Nanobody variants against a UPAR/Ly6 domain-containing protein

The target was a UPAR/Ly6 domain-containing protein from ray-finned fish (Actinopterygii).

Target sequence: MKVACFSLLLLLACSFGEALKCNNCIVKGCRNTVETCRPDFDACISAIFLPPAPPLFFRRCINKSDCLLLAGTPVINAQCCYTDRCN

Starting nanobody, numbered sequentially: EVQLLESGGGEVQPGGSLRLSCAASGFTVSSYIMSWYRQAPGKQREWVSTIYPKGNIYYAESVKGRFTISRDNAKNTLYLQMSSLRAEDTAVYYCAKINISGGNRGEPPLSWGQGTLVTVKP

Backbone model:
Amino acid sequence: MKVACFSLLLLLACSFGEALKCNNCIVKGCRNTVETCRPDFDACISAIFLPPAPPLFFRRCINKSDCLLLAGTPVINAQCCYTDRCN
Amino acid sequence: EVQLLESGGGEVQPGGSLRLSCAASGFTVSSYIMSWYRQAPGKQREWVSTIYPKGNIYYAESVKGRFTISRDNAKNTLYLQMSSLRAEDTAVYYCAKINISGGNRGEPPLSWGQGTLVTVKP
């Protein structure tokens, strides 16, 4: 969140700048990039597919309901979180 | 456009069998992690089965030994063969494509079909 959101002009900018940001990564050991989430993506996910599945890793923007479904999928260890770059 | 269309649901007696189909368009089924989920009335949607591009297959404990996931690459279709059906299997069944890449490309994290209703009469 930008500190300058409280000036008269920056109050207007503050209304435009509050999209959630998540780390984005699709391979283990990747350099994370930061993705600005679409409005319908209100969570960040960090996930790994568990043995005996092939190990795949990913971090991305996601909607909360899908994140919770993936976290409840036993072949996946997924963590959902809701603040900027929490994943 | 990615589209998933489930079919094959219906009413069946306990112990009966049904085969669900998920016709896919806009992507190749064998290239993606594909899953079945189900949602019983008043319950959260739950995982049923997953097939990986390399053919690894996994089942929820509640359906293991009774359900079989498969795909037909020529028809670009995912299947769920259900047998020894029980009242607890009554649900809307959904086919899902898991999208690990996304963000700015606009793909949702899961692509869903509309579902097909399976009713196992008590």

All structures and binding effects described here came from computation, not from measurement.

The first round made N104D in the binder's CDR3, where the asparagine's backbone had hydrogen-bonded to target E35. Applied to the starting sequence, the mutation was predicted to be binding-neutral and was not kept. D104 had no steady contact, which suggested that the bond mattered little.

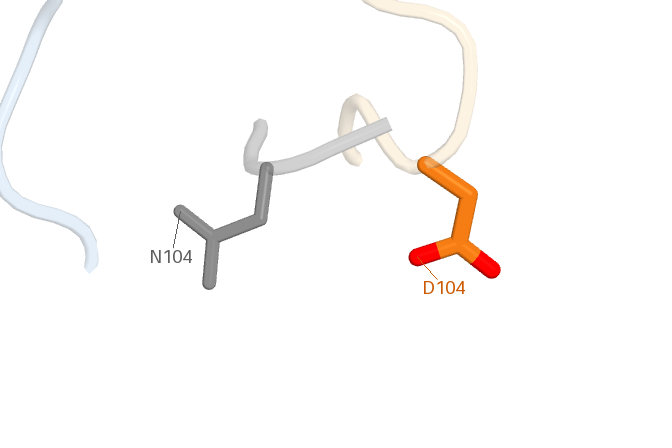
N104D, with no target residue near enough to draw; close-ups show old side chains in gray, new ones in orange and target residues in blue. Only one of the repeated predictions is pictured each time, with dashes for its possible hydrogen bonds; the text counts only contacts that most of the models share.

Next came I100V and P109Y in CDR3. I100 had rested on target F58, and P109 on target F41, R60 and I62. Together they decreased the predicted affinity and were dropped. No reliable pose emerged; tyrosine may have been too bulky, but its effect was not isolated.

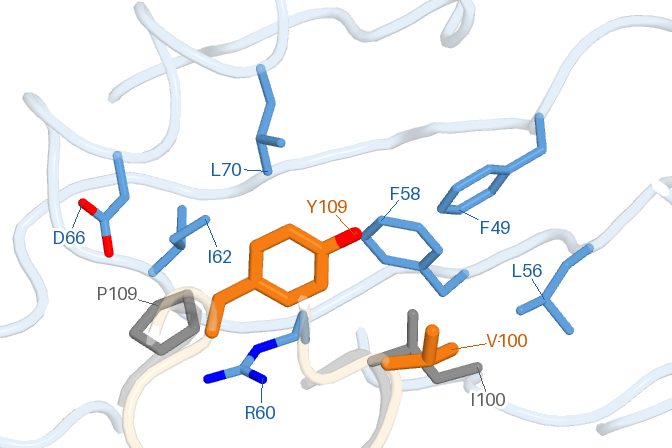
P109Y and I100V among target F49, L56, F58, R60, I62, D66 and L70.

G106Q replaced a CDR3 glycine whose backbone hydrogen-bonded to target R38. The target was expected to find this variant an essentially unchanged partner, so the parent sequence stood. Q106 kept the bond, which evidently did not require glycine.

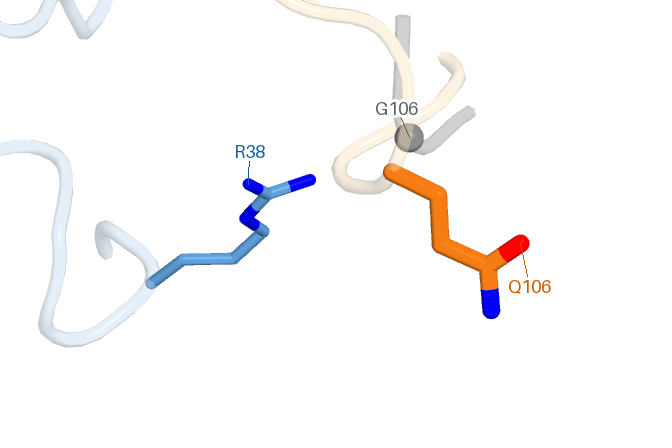
G106Q beside target R38.

Y58N in CDR2 was paired with P109L. Y58 had touched target P52, A53 and V75 and hydrogen-bonded to the A53 backbone, while P109 lay against target F41, R60 and I62. The pair seemed to help modelled binding, and the variant became the parent sequence. N58 kept only target V75, whereas L109 met target F58, R60, I62 and L70. Binder N56 also reached target P54, and binder S101 lost its bond to target R60. Leucine's hydrophobic contacts may have outweighed the losses, though neither mutation was tested alone.

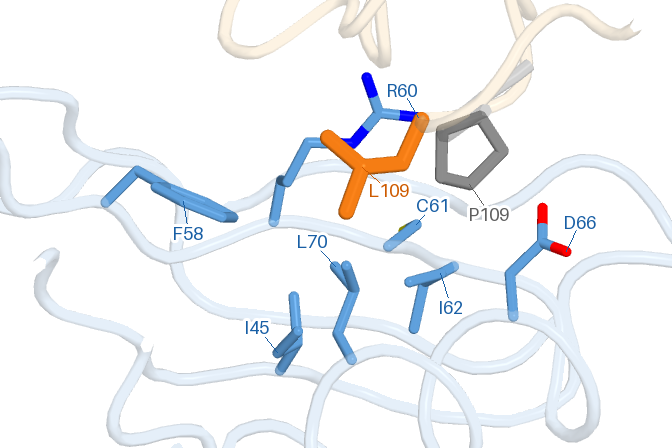
P109L among target I45, F58, R60, C61, I62, D66 and L70.

Y32N changed a CDR1 residue with no steady contact, and E107G a CDR3 residue whose backbone bonded to target R60. Applied to the parent sequence, they disfavored predicted binding and were discarded. G107 kept its bond, but despite gains elsewhere, binder G106 and W112 lost theirs to target R38 and D66. A flexible glycine may have let the loop shift.

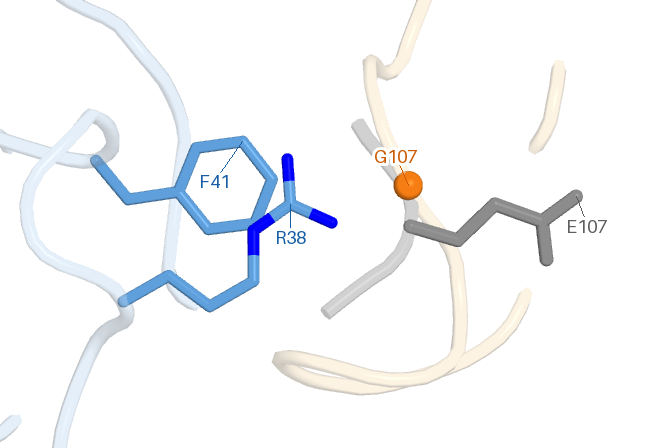
E107G near target R38 and F41.

G103Q and L109D followed in CDR3. G103 had only grazed target E35 and R60, while L109 occupied the largely hydrophobic patch around target F58 and I62. The changes sharply decreased computed affinity and were rejected. The binder could not be placed reliably, plausibly because burying a charge in that patch was costly.

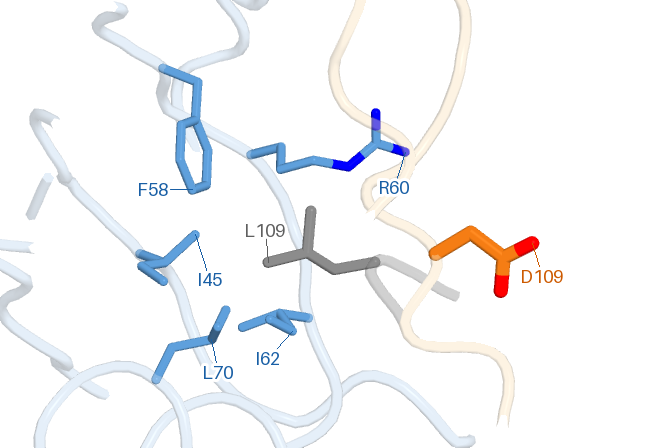
L109D among target I45, F58, R60, I62 and L70.

L109I alone reshaped the side chain touching target F58, R60, I62 and L70. The result was predicted to be a looser partner, and leucine stayed. Isoleucine kept those contacts and added target D66, but binder E107 lost its bond to target R60 as binder N104 gained contacts. Branching near the backbone, at this side-chain size, may have displaced the loop.

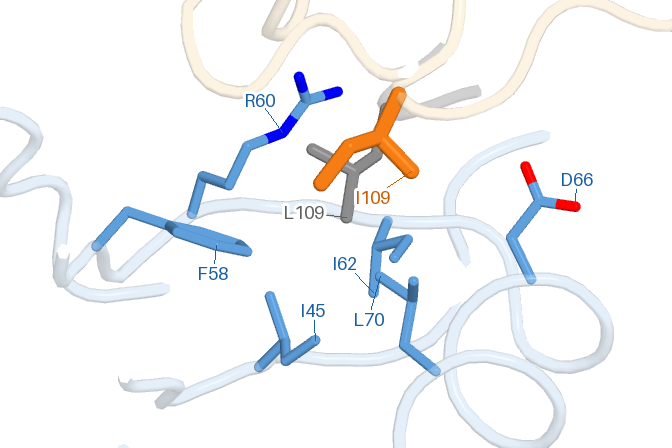
L109I among target I45, F58, R60, I62, D66 and L70.

L109V shortened the same leucine in the same patch. It seemed to help modelled binding greatly and was carried forward. V109 held target F58, R60 and I62 but released L70, while binder Y52 gained target L56 and binder N58 gained target A53. The smaller hydrophobic residue perhaps let the whole binder settle better.

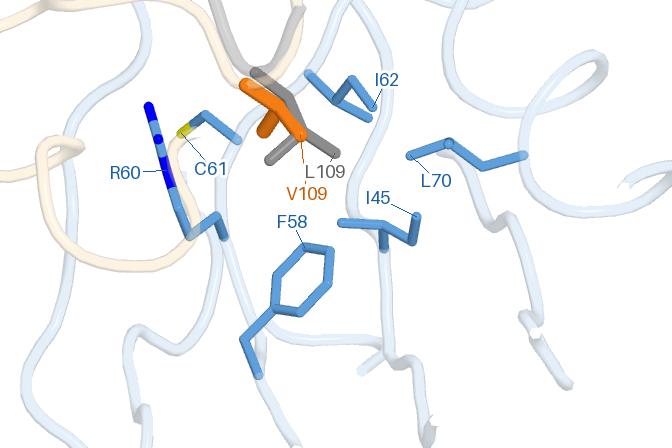
L109V among target I45, F58, R60, C61, I62 and L70.

The next round combined Y52G in CDR2 with L110R in CDR3. Y52 had lain against target F49, P54 and L56, and L110 against target D66 and L70. In the parent sequence, the pair strongly disfavored predicted binding and was dropped. No dependable pose was found. Removing the ring, placing a charge against the target helix, or both could have been responsible.

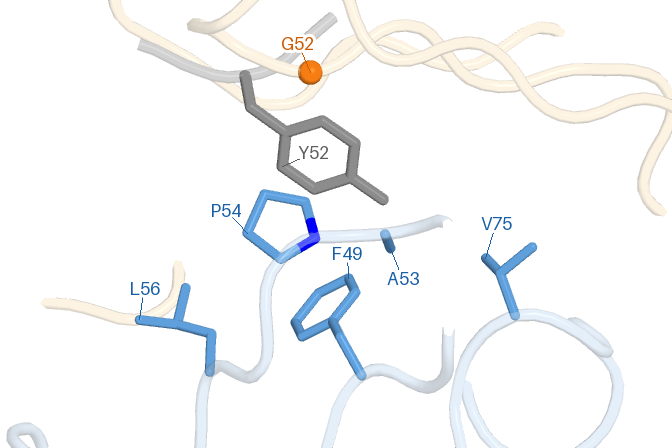
Y52G beside target F49, A53, P54, L56 and V75.

Y52F and L110E altered the same two contact residues. They decreased computed affinity and were not kept. F52 preserved the tyrosine's contacts, but E110 had no steady partner, and binder V109 slipped off target F58 and R60. Repulsion between E110 and target D66 was a plausible, unisolated cause.

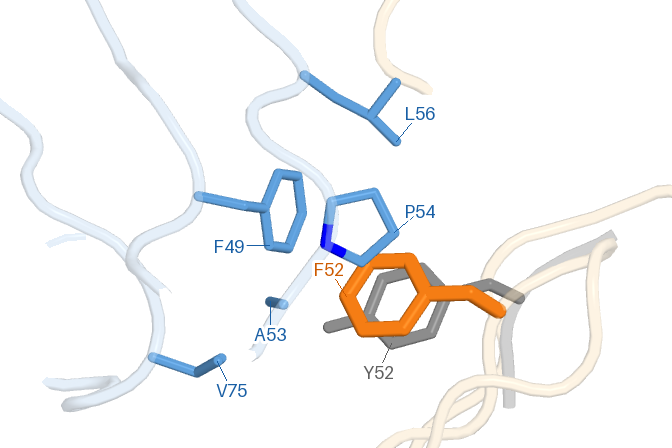
Y52F beside target F49, A53, P54, L56 and V75.

V109K replaced the valine seated on target F58, R60 and I62. The target was expected to find this binder a far looser partner, so valine remained. The pose was uncertain, but a long, positive side chain probably suited neither the hydrophobic patch nor target R60.

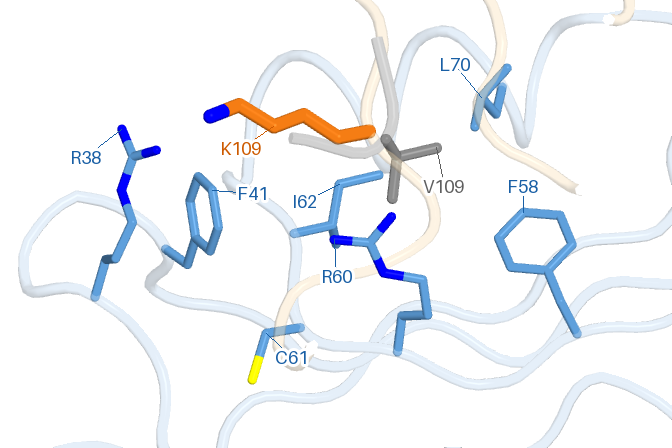
V109K laid onto the parent's pose, among target R38, F41, F58, R60, I62 and L70.

N56D in CDR2 came with N104D in CDR3. N56 had touched target P54, and N104 now merely brushed target N24, T33 and E35. The pair appeared to help predicted binding, and both entered the parent sequence. D56 still touched target P54 and D104 had no steady contact, so the contacts did not explain the gain. The neutral result for N104D alone pointed toward N56D, although that test used an earlier parent.

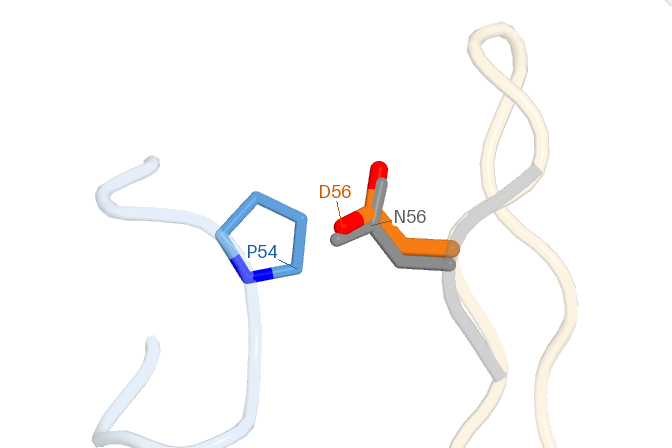
N56D beside target P54.

E107Y exchanged the CDR3 glutamate whose backbone bonded to target R60. Applied to the new parent sequence, it strongly disfavored modelled binding and was rejected. That bond survived, but binder S101 lost its own to R60, and binder I33 left target L56. The glutamate's negative charge may have complemented nearby target R38 and R60.

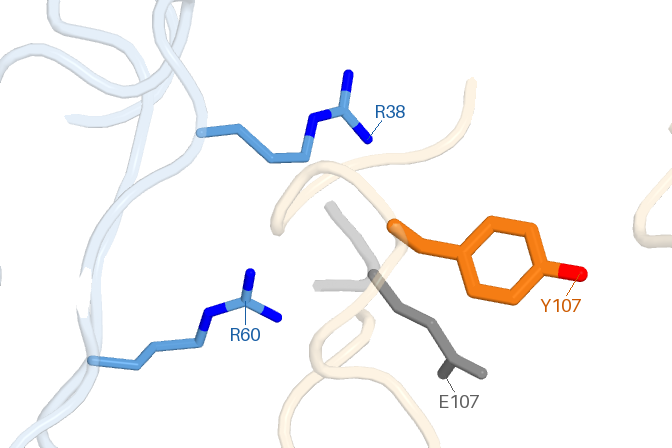
E107Y near target R38 and R60.

D56N and I100V changed binder residues resting on target P54 and F58, respectively. They lowered predicted affinity, leaving the parent sequence unchanged. Both contacts persisted and offered no explanation. The result fitted a preference for D56, but the shorter V100 could also have contributed.

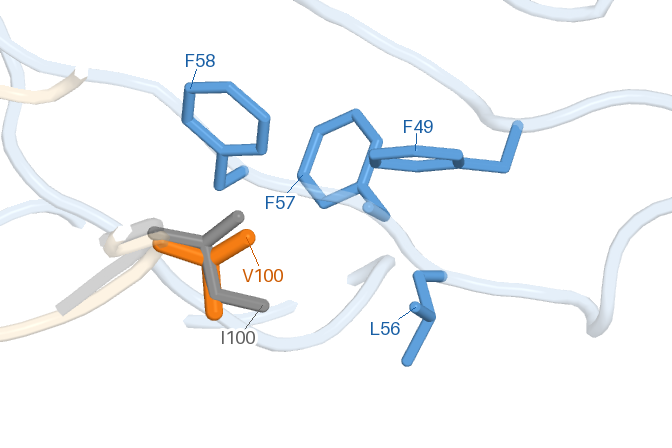
I100V near target F49, L56, F57 and F58.

I33V in CDR1 accompanied N58L in CDR2. I33 had touched target F49 and L56, and N58 target A53 and V75. This variant was computed to be a looser partner and was set aside. V33 lost target L56 and L58 traded target A53 for P52, while binder I98 and I100 gained contacts. The rearranged packing may have fitted less well.

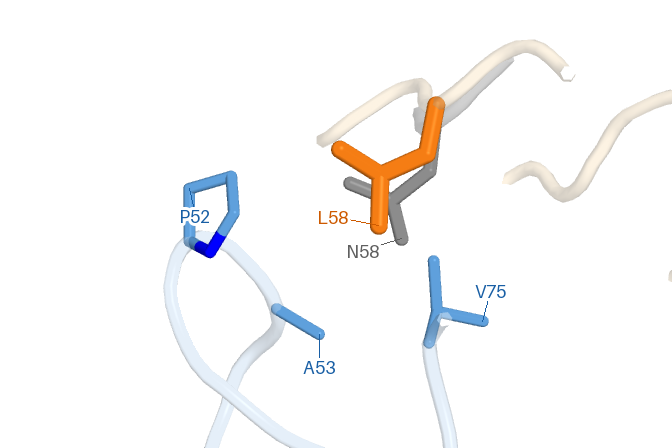
N58L beside target P52, A53 and V75.

E107W and L110H replaced the glutamate bonded through its backbone to target R60 and the leucine lying on target D66 and L70. They seemed to hurt modelled binding badly and were discarded. W107 lay on target D40, F41 and N63, H110 had no steady contact, and binder V109 lost target F58. CDR3 had apparently shifted, and its new contacts did not compensate.

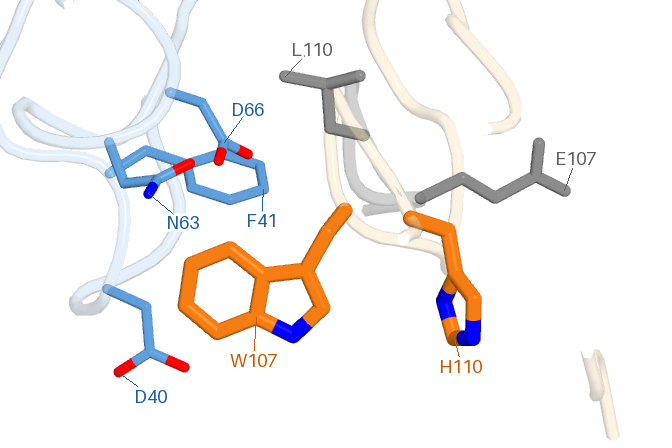
E107W and L110H, with the old binder laid onto the new pose, near target D40, F41, N63 and D66.

G103T was combined with V109W. G103 had skimmed target N24, E35 and R60, while V109 sat on target F58, R60 and I62. The pair strongly disfavored predicted binding and was not kept. There was no trustworthy pose; tryptophan was probably too large, though threonine's share was unknown.

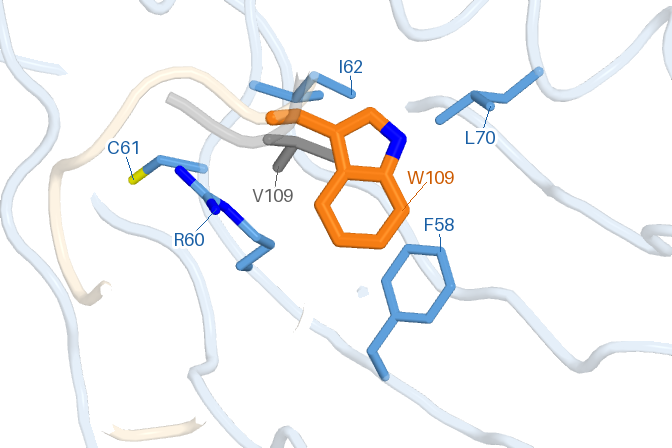
V109W among target F58, R60, C61, I62 and L70.

The best design overall carried N56D, Y58N, N104D and P109V. It was predicted to bind far better than the start, with a confidently modelled interface.

Final sequence: EVQLLESGGGEVQPGGSLRLSCAASGFTVSSYIMSWYRQAPGKQREWVSTIYPKGDINYAESVKGRFTISRDNAKNTLYLQMSSLRAEDTAVYYCAKINISGGDRGEPVLSWGQGTLVTVKP

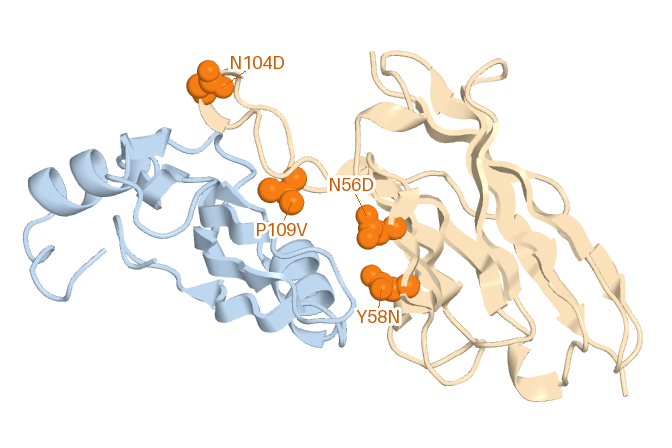
The final complex, with the target pale blue, the binder pale orange and side chains that differ from the start as orange spheres.

For this target, the predictions most clearly favored a small hydrophobic residue at binder position 109, against target F58, R60 and I62. Valine outranked leucine, which outranked isoleucine, and every variant with a charged or aromatic residue there fared worse. They also favored glutamate at binder position 107, near target R38 and R60, the arginines that held the CDR3 backbone through hydrogen bonds.

Paired mutations suggested, less firmly, keeping binder L110 against the target helix, an aromatic ring at 52 against target F49, P54 and L56, isoleucines at 33 and 100, aspartate at 56 and asparagine at 58. Binder framework residues Y37, R45, W47 and W112 contacted the target between D66 and V75 but were never varied, while binder positions 104 and 106 tolerated the substitutions tried. The changes to avoid, by these predictions, were bulk or charge at 109, charged or polar residues at 110, and loss of the glutamate at 107.